# Mutating a minibinder against Immunity protein 10

The target is Immunity protein 10 from Acetivibrio.

Target sequence: MSTKLISNFVFAGIEDDVIMVGFADDEFNTKEHLLLQKALEFDEQDIALGHDKVHITYIDELYSSYGGIIKFELINDVIEIQFDKDTAKKLHTEEQLKVMLPQGYDKANLIYHLELMFKDNTDTLFIK

Starting binder sequence: MSKLEKLEARLAALKARFLEAVAEREGEPGFSPGEVAREVVEESGSRHPFYFRVNLLALYRRTQ

Co-folded model of the target and the binder:
């Protein structure tokens, strides 16, 4: 089974103190999406529950995970994500996900927000 | 309550509104769940248009 998302819409920003990075097959008639979220601030309960980790939704928010990204690569305008095995199971997907990016996406903005999102896990993010 | 949990609570309210709007309009020519989702999110005044739209569309797909 293909673990590829052909993303024609890319979003990266901060809204209501949450960093959001999103990829979707279509901006308005979305059938497949990947959404990464991380709060800018979290309290002691958040940390105890692991809610300070990157929240991942792939296609269906009912199947989501806090944490579990082993590697996030953005190389030559192609994203490759590796999930740990338990996270792939939670997300109902394979351990590797490739995201193809649209022509003309705002690369500098995406990189800025990815670096902010992974600032506590710098060995996870790899950008060339 | 985390910021993400607060968003999830707001999403639940929008899900109910969205399903009502879909029920009213799905029999009409040119029906688009994407347009309905966009309109519901805009009507709510939400600051998270992408987050709410994709989750409403996921709900639509689950209920088909």
């Amino acid at each position: 089974m293909s673990t590829k998302l052909i993303s024609n819409f890319v979003f990266a920003g901060i809204e209501d103190d949450v960093i959001m990075v999103g990829f979707a097959d279509d901006e308005f008639n979305t059938k497949e999406h990947l959404l990464l979220q991380k709060a800018l601030e979290f309290d002691e309960q958040d940390i105890a529950l692991g809610h300070d980790k990157v929240h991942i939704t792939y296609i269906d928010e009912l199947y989501s995970s806090y944490g579990g990204i082993i590697k996030f690569e953005l190389i030559n305008d192609v994203i490759e994500i590796q999930f740990d095995k338990d996270t792939a199971k939670k997300l109902h997907t394979e351990e590797q996900l490739k995201v193809m990016l649209p022509q003309g996406y705002d690369k500098a903005n995406l990189i800025y927000h990815l670096e902010l999102m992974f600032k506590d896990n710098t060995d996870t993010l790899f950008i060339k | 309550m985390s910021k993400l949990e607060k968003l999830e609570a707001r999403l639940a309210a929008l899900k109910a509104r969205f399903l009502e709007a879909v029920a009213e309009r799905e029999g009409e020519p040119g029906f688009s769940p994407g347009e309905v989702a966009r309109e519901v999110v805009e009507e709510s005044g939400s600051r998270h248009p992408f987050y709410f739209r994709v989750n409403l569309l996921a709900l639509y797909r689950r209920t088909q």

All structures and binding outcomes here are computed, not measured.

## E8R+P49T

Does E8R+P49T improve the fit to the target?

Prediction: Yes, binding improves. In the binder's first helix, Glu8 has no lasting contact, whereas Arg8 lies against target His55. Binder loop position 49 only grazes target Glu15 as either proline or threonine. Arginine's reach may help, but neither mutation is tested alone. Both carry forward.

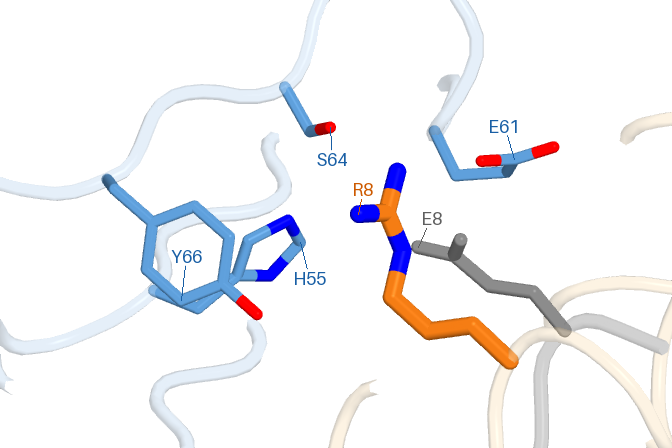
E8R near target His55, Glu61, Ser64 and Tyr66, with the old side chain gray, the new orange and target residues blue. These views use one predicted model apiece and draw its polar contacts as dashes; the text goes by what most predictions agree on, which may be fewer bonds.

## E5M+L7K+F50I

If built, would E5M+L7K+F50I beat the running best?

Prediction: Probably not; it would fall far short. In the binder's first helix, Met5 loses glutamate's hydrogen bond to target Tyr66, while Lys7 gains a salt bridge to target Glu15. In its third helix, Ile50 keeps target Phe9 but trades Ala24 for Phe11. Losing the hydrogen bond or the aromatic ring may outweigh the new bridge.

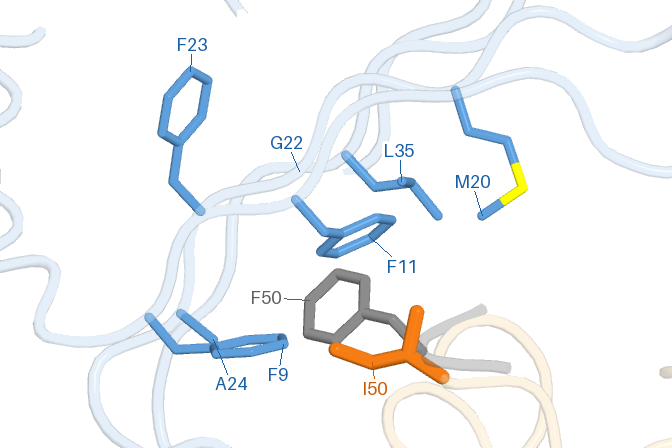
F50I among target Phe9, Phe11 and Ala24.

## L4Y+R53Y+L57Q

Which way does L4Y+R53Y+L57Q shift affinity?

Prediction: Sharply downward. Binder Leu4 nestles among target Val18, Gln37, His55 and Tyr66; the bulkier Tyr4 keeps only Tyr66 of these and reaches Ala39. In the binder's third helix, Tyr53 gives up arginine's contact with target Phe28, and Gln57 adds hydrogen bonds to the same target loop. These apparently cannot offset the lost packing.

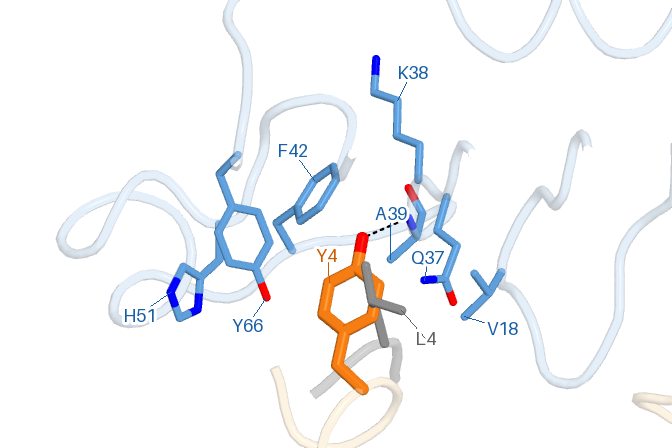
L4Y near target Val18, Gln37, Ala39 and Tyr66.

## K3L+K15Q

Does K3L+K15Q make the interface more complementary?

Prediction: No, binding worsens greatly. Lys3 and Lys15, in the binder's first helix, form salt bridges with target Asp17 and Glu61. Leu3 merely rests against Asp17 and Val18, and Gln15 finds no stable partner. These acidic sites seem to prefer positive charge.

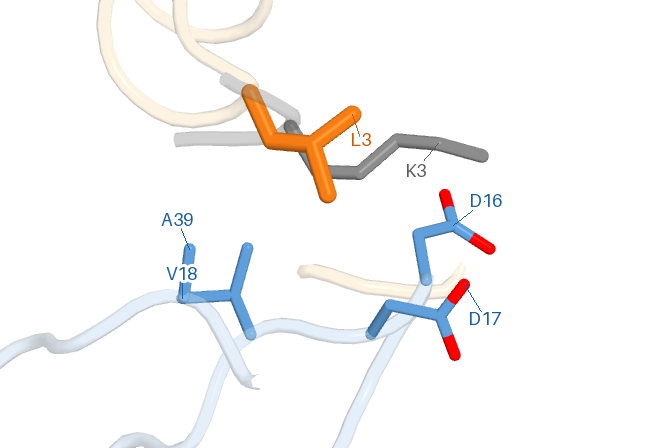
K3L beside target Asp17 and Val18.

## E5D

Would an E5D mutant outperform the running best?

Prediction: Probably not; it would fall short. Binder Glu5 touches target His51 and Tyr66 and hydrogen-bonds to the latter. Asp5 holds neither, and binder Ser2 loses its backbone hydrogen bond to target Asp46. Aspartate has the same charge but is one carbon shorter, so reach probably matters.

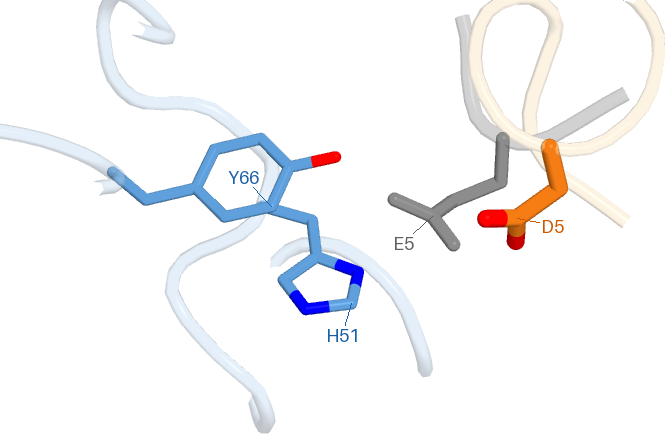
E5D beside target His51 and Tyr66.

## R61F

In which direction does R61F move affinity?

Prediction: Neither; affinity likely stays about level. Arg61, late in the binder's third helix, hydrogen-bonds to the backbone of target Thr30 and Lys31. Phe61 instead lies against Asn29 and Lys31, perhaps an even exchange of bonds for packing. The running best keeps arginine.

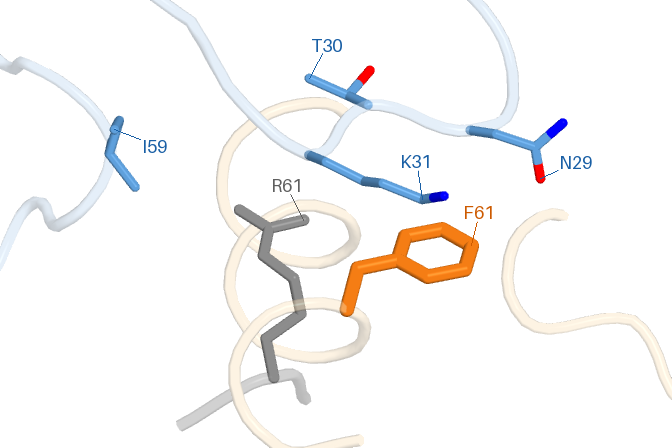
R61F near target Asn29, Thr30 and Lys31.

## V54I

Does V54I give a better match to the target?

Prediction: Yes, binding improves. In the binder's third helix, Val54 and Ile54 both sit against target Thr30 and His33, so the extra carbon may simply fill the space better. Nearby contacts shift too, with binder Asn55 now hydrogen-bonding to target His33. The mutation is kept.

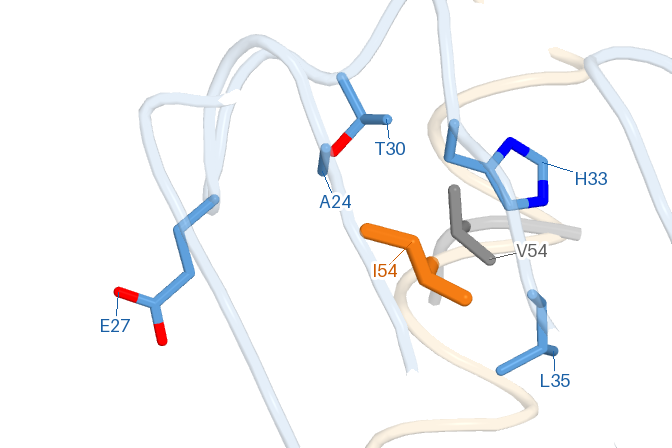
V54I beside target Thr30 and His33.

## R61Y

Assuming R61Y were built, would it beat the running best?

Prediction: Most likely, yes. In this background, binder Arg61 and Tyr61 each hydrogen-bond to target Asn29 and lie along Asn29, Thr30 and Lys31, so their contacts do not explain the gain. Binder Arg53 does acquire a hydrogen bond to the backbone of target Glu27. Tyr61 carries forward.

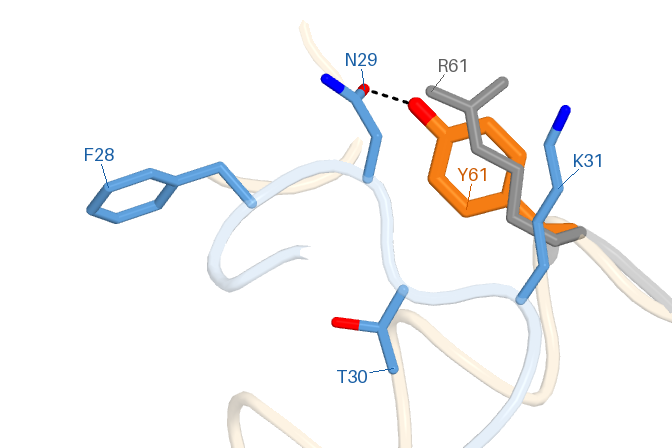
R61Y along target Asn29, Thr30 and Lys31.

## R8N+F50Y+R62I

Where does R8N+F50Y+R62I take affinity?

Prediction: Steeply downward. The mutant has no reliably modelled binding position, so its contacts are unknown. It removes binder Arg8 and Arg62, which form salt bridges with target Glu61 and Asp60. It also adds a hydroxyl to binder Phe50, whose neighbors, target Phe9, Phe11 and Gly22, are nonpolar. Any of these could be responsible.

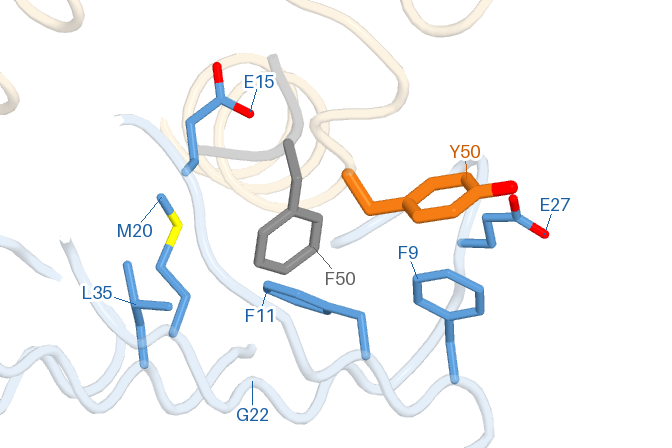
F50Y near target Phe9, Phe11 and Gly22.

## Y61F

Does Y61F improve complementarity with the target?

Prediction: No, binding is essentially unchanged. Binder Phe61 stays against target Asn29 and Thr30 but loses tyrosine's hydrogen bond to Asn29 and its contact with Lys31. The hydroxyl therefore seems dispensable here. The running best retains Tyr61.

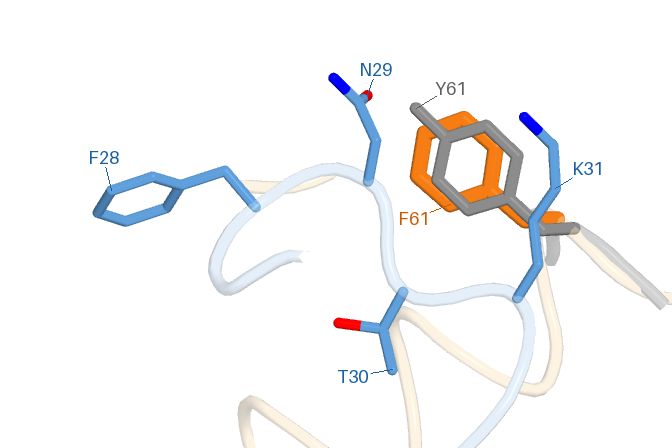
Y61F beside target Asn29, Thr30 and Lys31.

## L57Q

Would L57Q alone bind better than the running best?

Prediction: Probably not; it would be weaker. Binder Leu57 rests on target Phe28. Gln57 keeps that contact and hydrogen-bonds to target Thr30 and the Glu27 backbone, while binder Arg53 loses its own bond to that backbone. Glutamine may compete with Arg53, and polar groups must shed water to bind, so added hydrogen bonds need not pay.

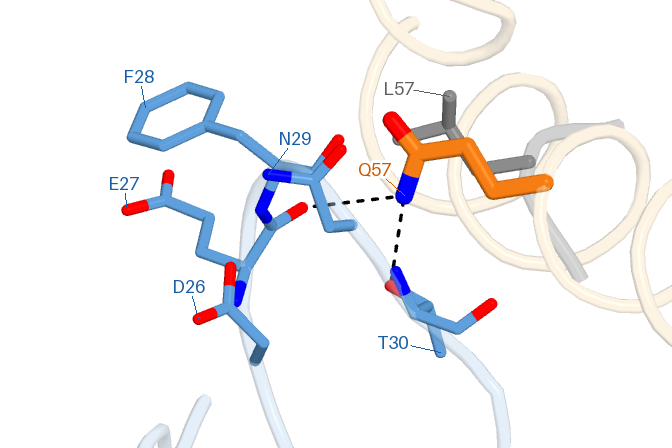
L57Q near target Glu27, Phe28 and Thr30.

## S2A+L57V

Which way does S2A+L57V push affinity?

Prediction: Downward, by a wide margin. Near the binder's N-terminus, Ala2 preserves serine's backbone hydrogen bond to target Asp46. Binder Val57 leaves target Phe28 for Asn29 and Thr30. Valine is shorter than leucine and less suited to helices, which may matter, though S2A could share the blame.

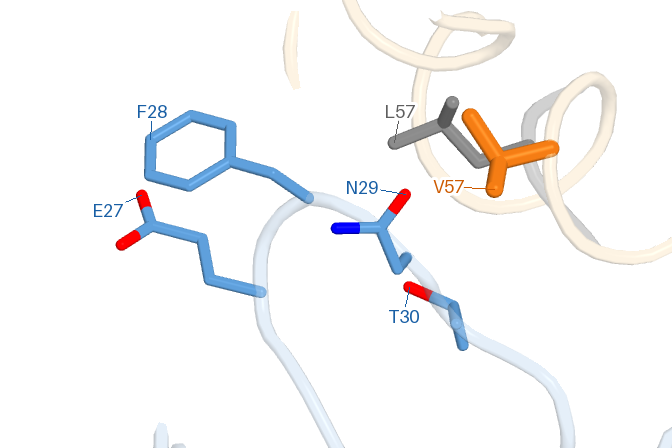
L57V near target Phe28, Asn29 and Thr30.

## L4I+E26R+Y61F

Does L4I+E26R+Y61F make for a better interface?

Prediction: Yes, binding improves. Binder Ile4 keeps all of leucine's partners and adds target Lys38. Position 26, in the binder's first helix, has no lasting target contact as glutamate or arginine, and binder Phe61 lies along target Asn29, Thr30 and Lys31. Y61F alone is neutral, which suggests closer packing at position 4 or an indirect effect of the added positive charge. All three are kept.

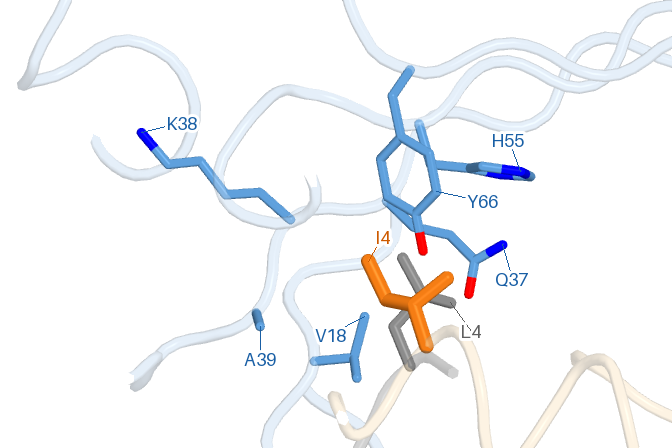
L4I among target Val18, Gln37, Lys38, His55 and Tyr66.

## R53F+A58L

If made, would R53F+A58L overtake the running best?

Prediction: Probably not; it would trail far behind. Binder Phe53 touches target Phe28 but forfeits arginine's salt bridge and backbone hydrogen bond with Glu27. In the same helix, Leu58 presses on target Thr30, Lys31 and His33, where alanine makes little contact. Binder Lys15 also loses its bridge to target Glu61, hinting that the added bulk shifts the binder.

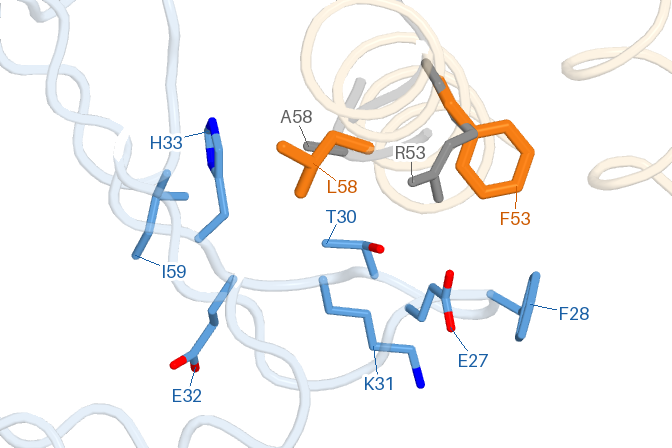
R53F and A58L near target Glu27, Phe28, Thr30, Lys31 and His33.

## Y51H+R53K+R62E

In which direction does Y51H+R53K+R62E shift affinity?

Prediction: Strongly downward. In the binder's third helix, His51 keeps target Met20 and Leu35 but loses tyrosine's contacts with Gln37 and Glu15. Binder Lys53, though still positive, only brushes target Glu27. Binder Glu62 puts a negative charge beside target Asp60, replacing a salt bridge with likely repulsion. Each could contribute.

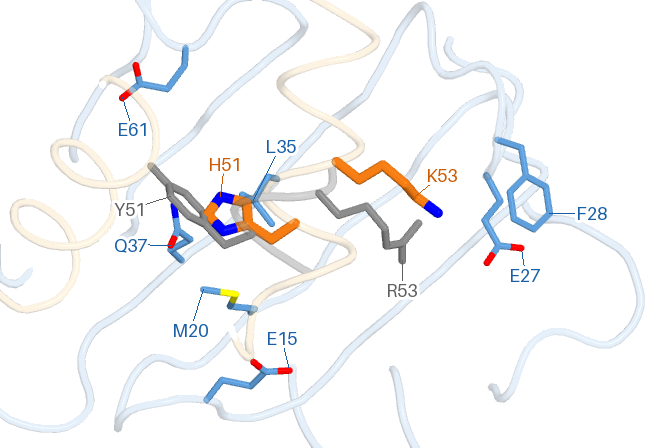
Y51H and R53K near target Met20, Glu27, Leu35 and Gln37.

## K15L

Does K15L improve the fit at the interface?

Prediction: No, binding worsens. Binder Lys15 pairs with target Glu61, while the uncharged Leu15 holds no target contact. Together with the earlier mutant containing K15Q, this suggests the salt bridge is worth keeping.

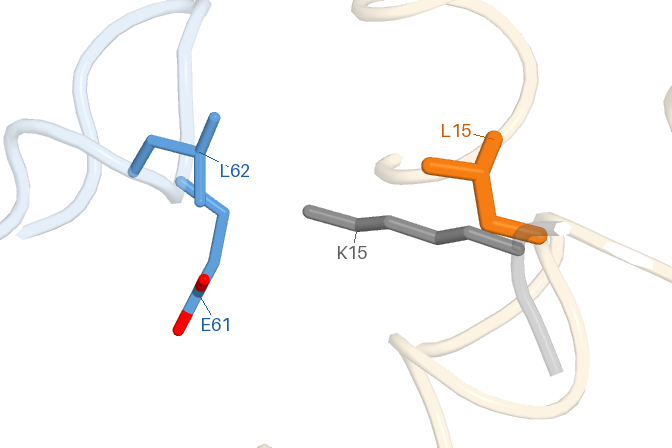
K15L near target Glu61 and Leu62.

## The final design

The overall best differs from the start by L4I+E8R+E26R+P49T+V54I+R61F. It is predicted to bind far better, with a confidently modelled interface.

Final binder sequence: MSKIEKLRARLAALKARFLEAVAERRGEPGFSPGEVAREVVEESGSRHTFYFRINLLALYFRTQ

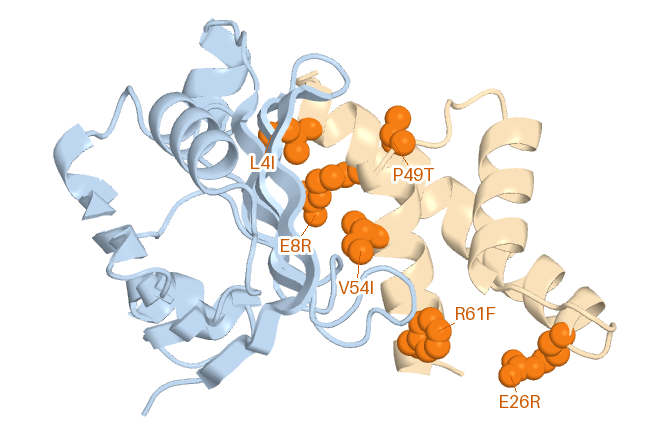
The final complex, with the target pale blue, the binder pale orange and the changed side chains as orange spheres.

## What this target wants from a binder

The predictions favor nonpolar packing from the binder's first and third helices. Binder Ile4 fits among target Val18, His55 and Tyr66, Ile54 against Thr30 and His33, and Leu57 on Phe28. Aromatic rings suit binder position 50, facing target Phe9 and Phe11, and position 51, facing Met20 and Leu35. At position 61, tyrosine and phenylalanine serve about equally.

They also favor long, positive side chains opposite the target's acids: binder Lys3 with Asp17, Arg8 and Lys15 with Glu61, Arg53 with Glu27, and Arg62 with Asp60. Binder position 5 does best with glutamate, which reaches target Tyr66.

The clearest changes to avoid, each predicted to weaken binding alone, are shortening binder Glu5, replacing Lys15 with leucine and putting glutamine at 57. Tyrosine at 4, extra bulk at 58, an acid at 62 and replacements for Phe50, Tyr51 or Arg53 also look unfavorable, though that evidence comes only from combined mutations.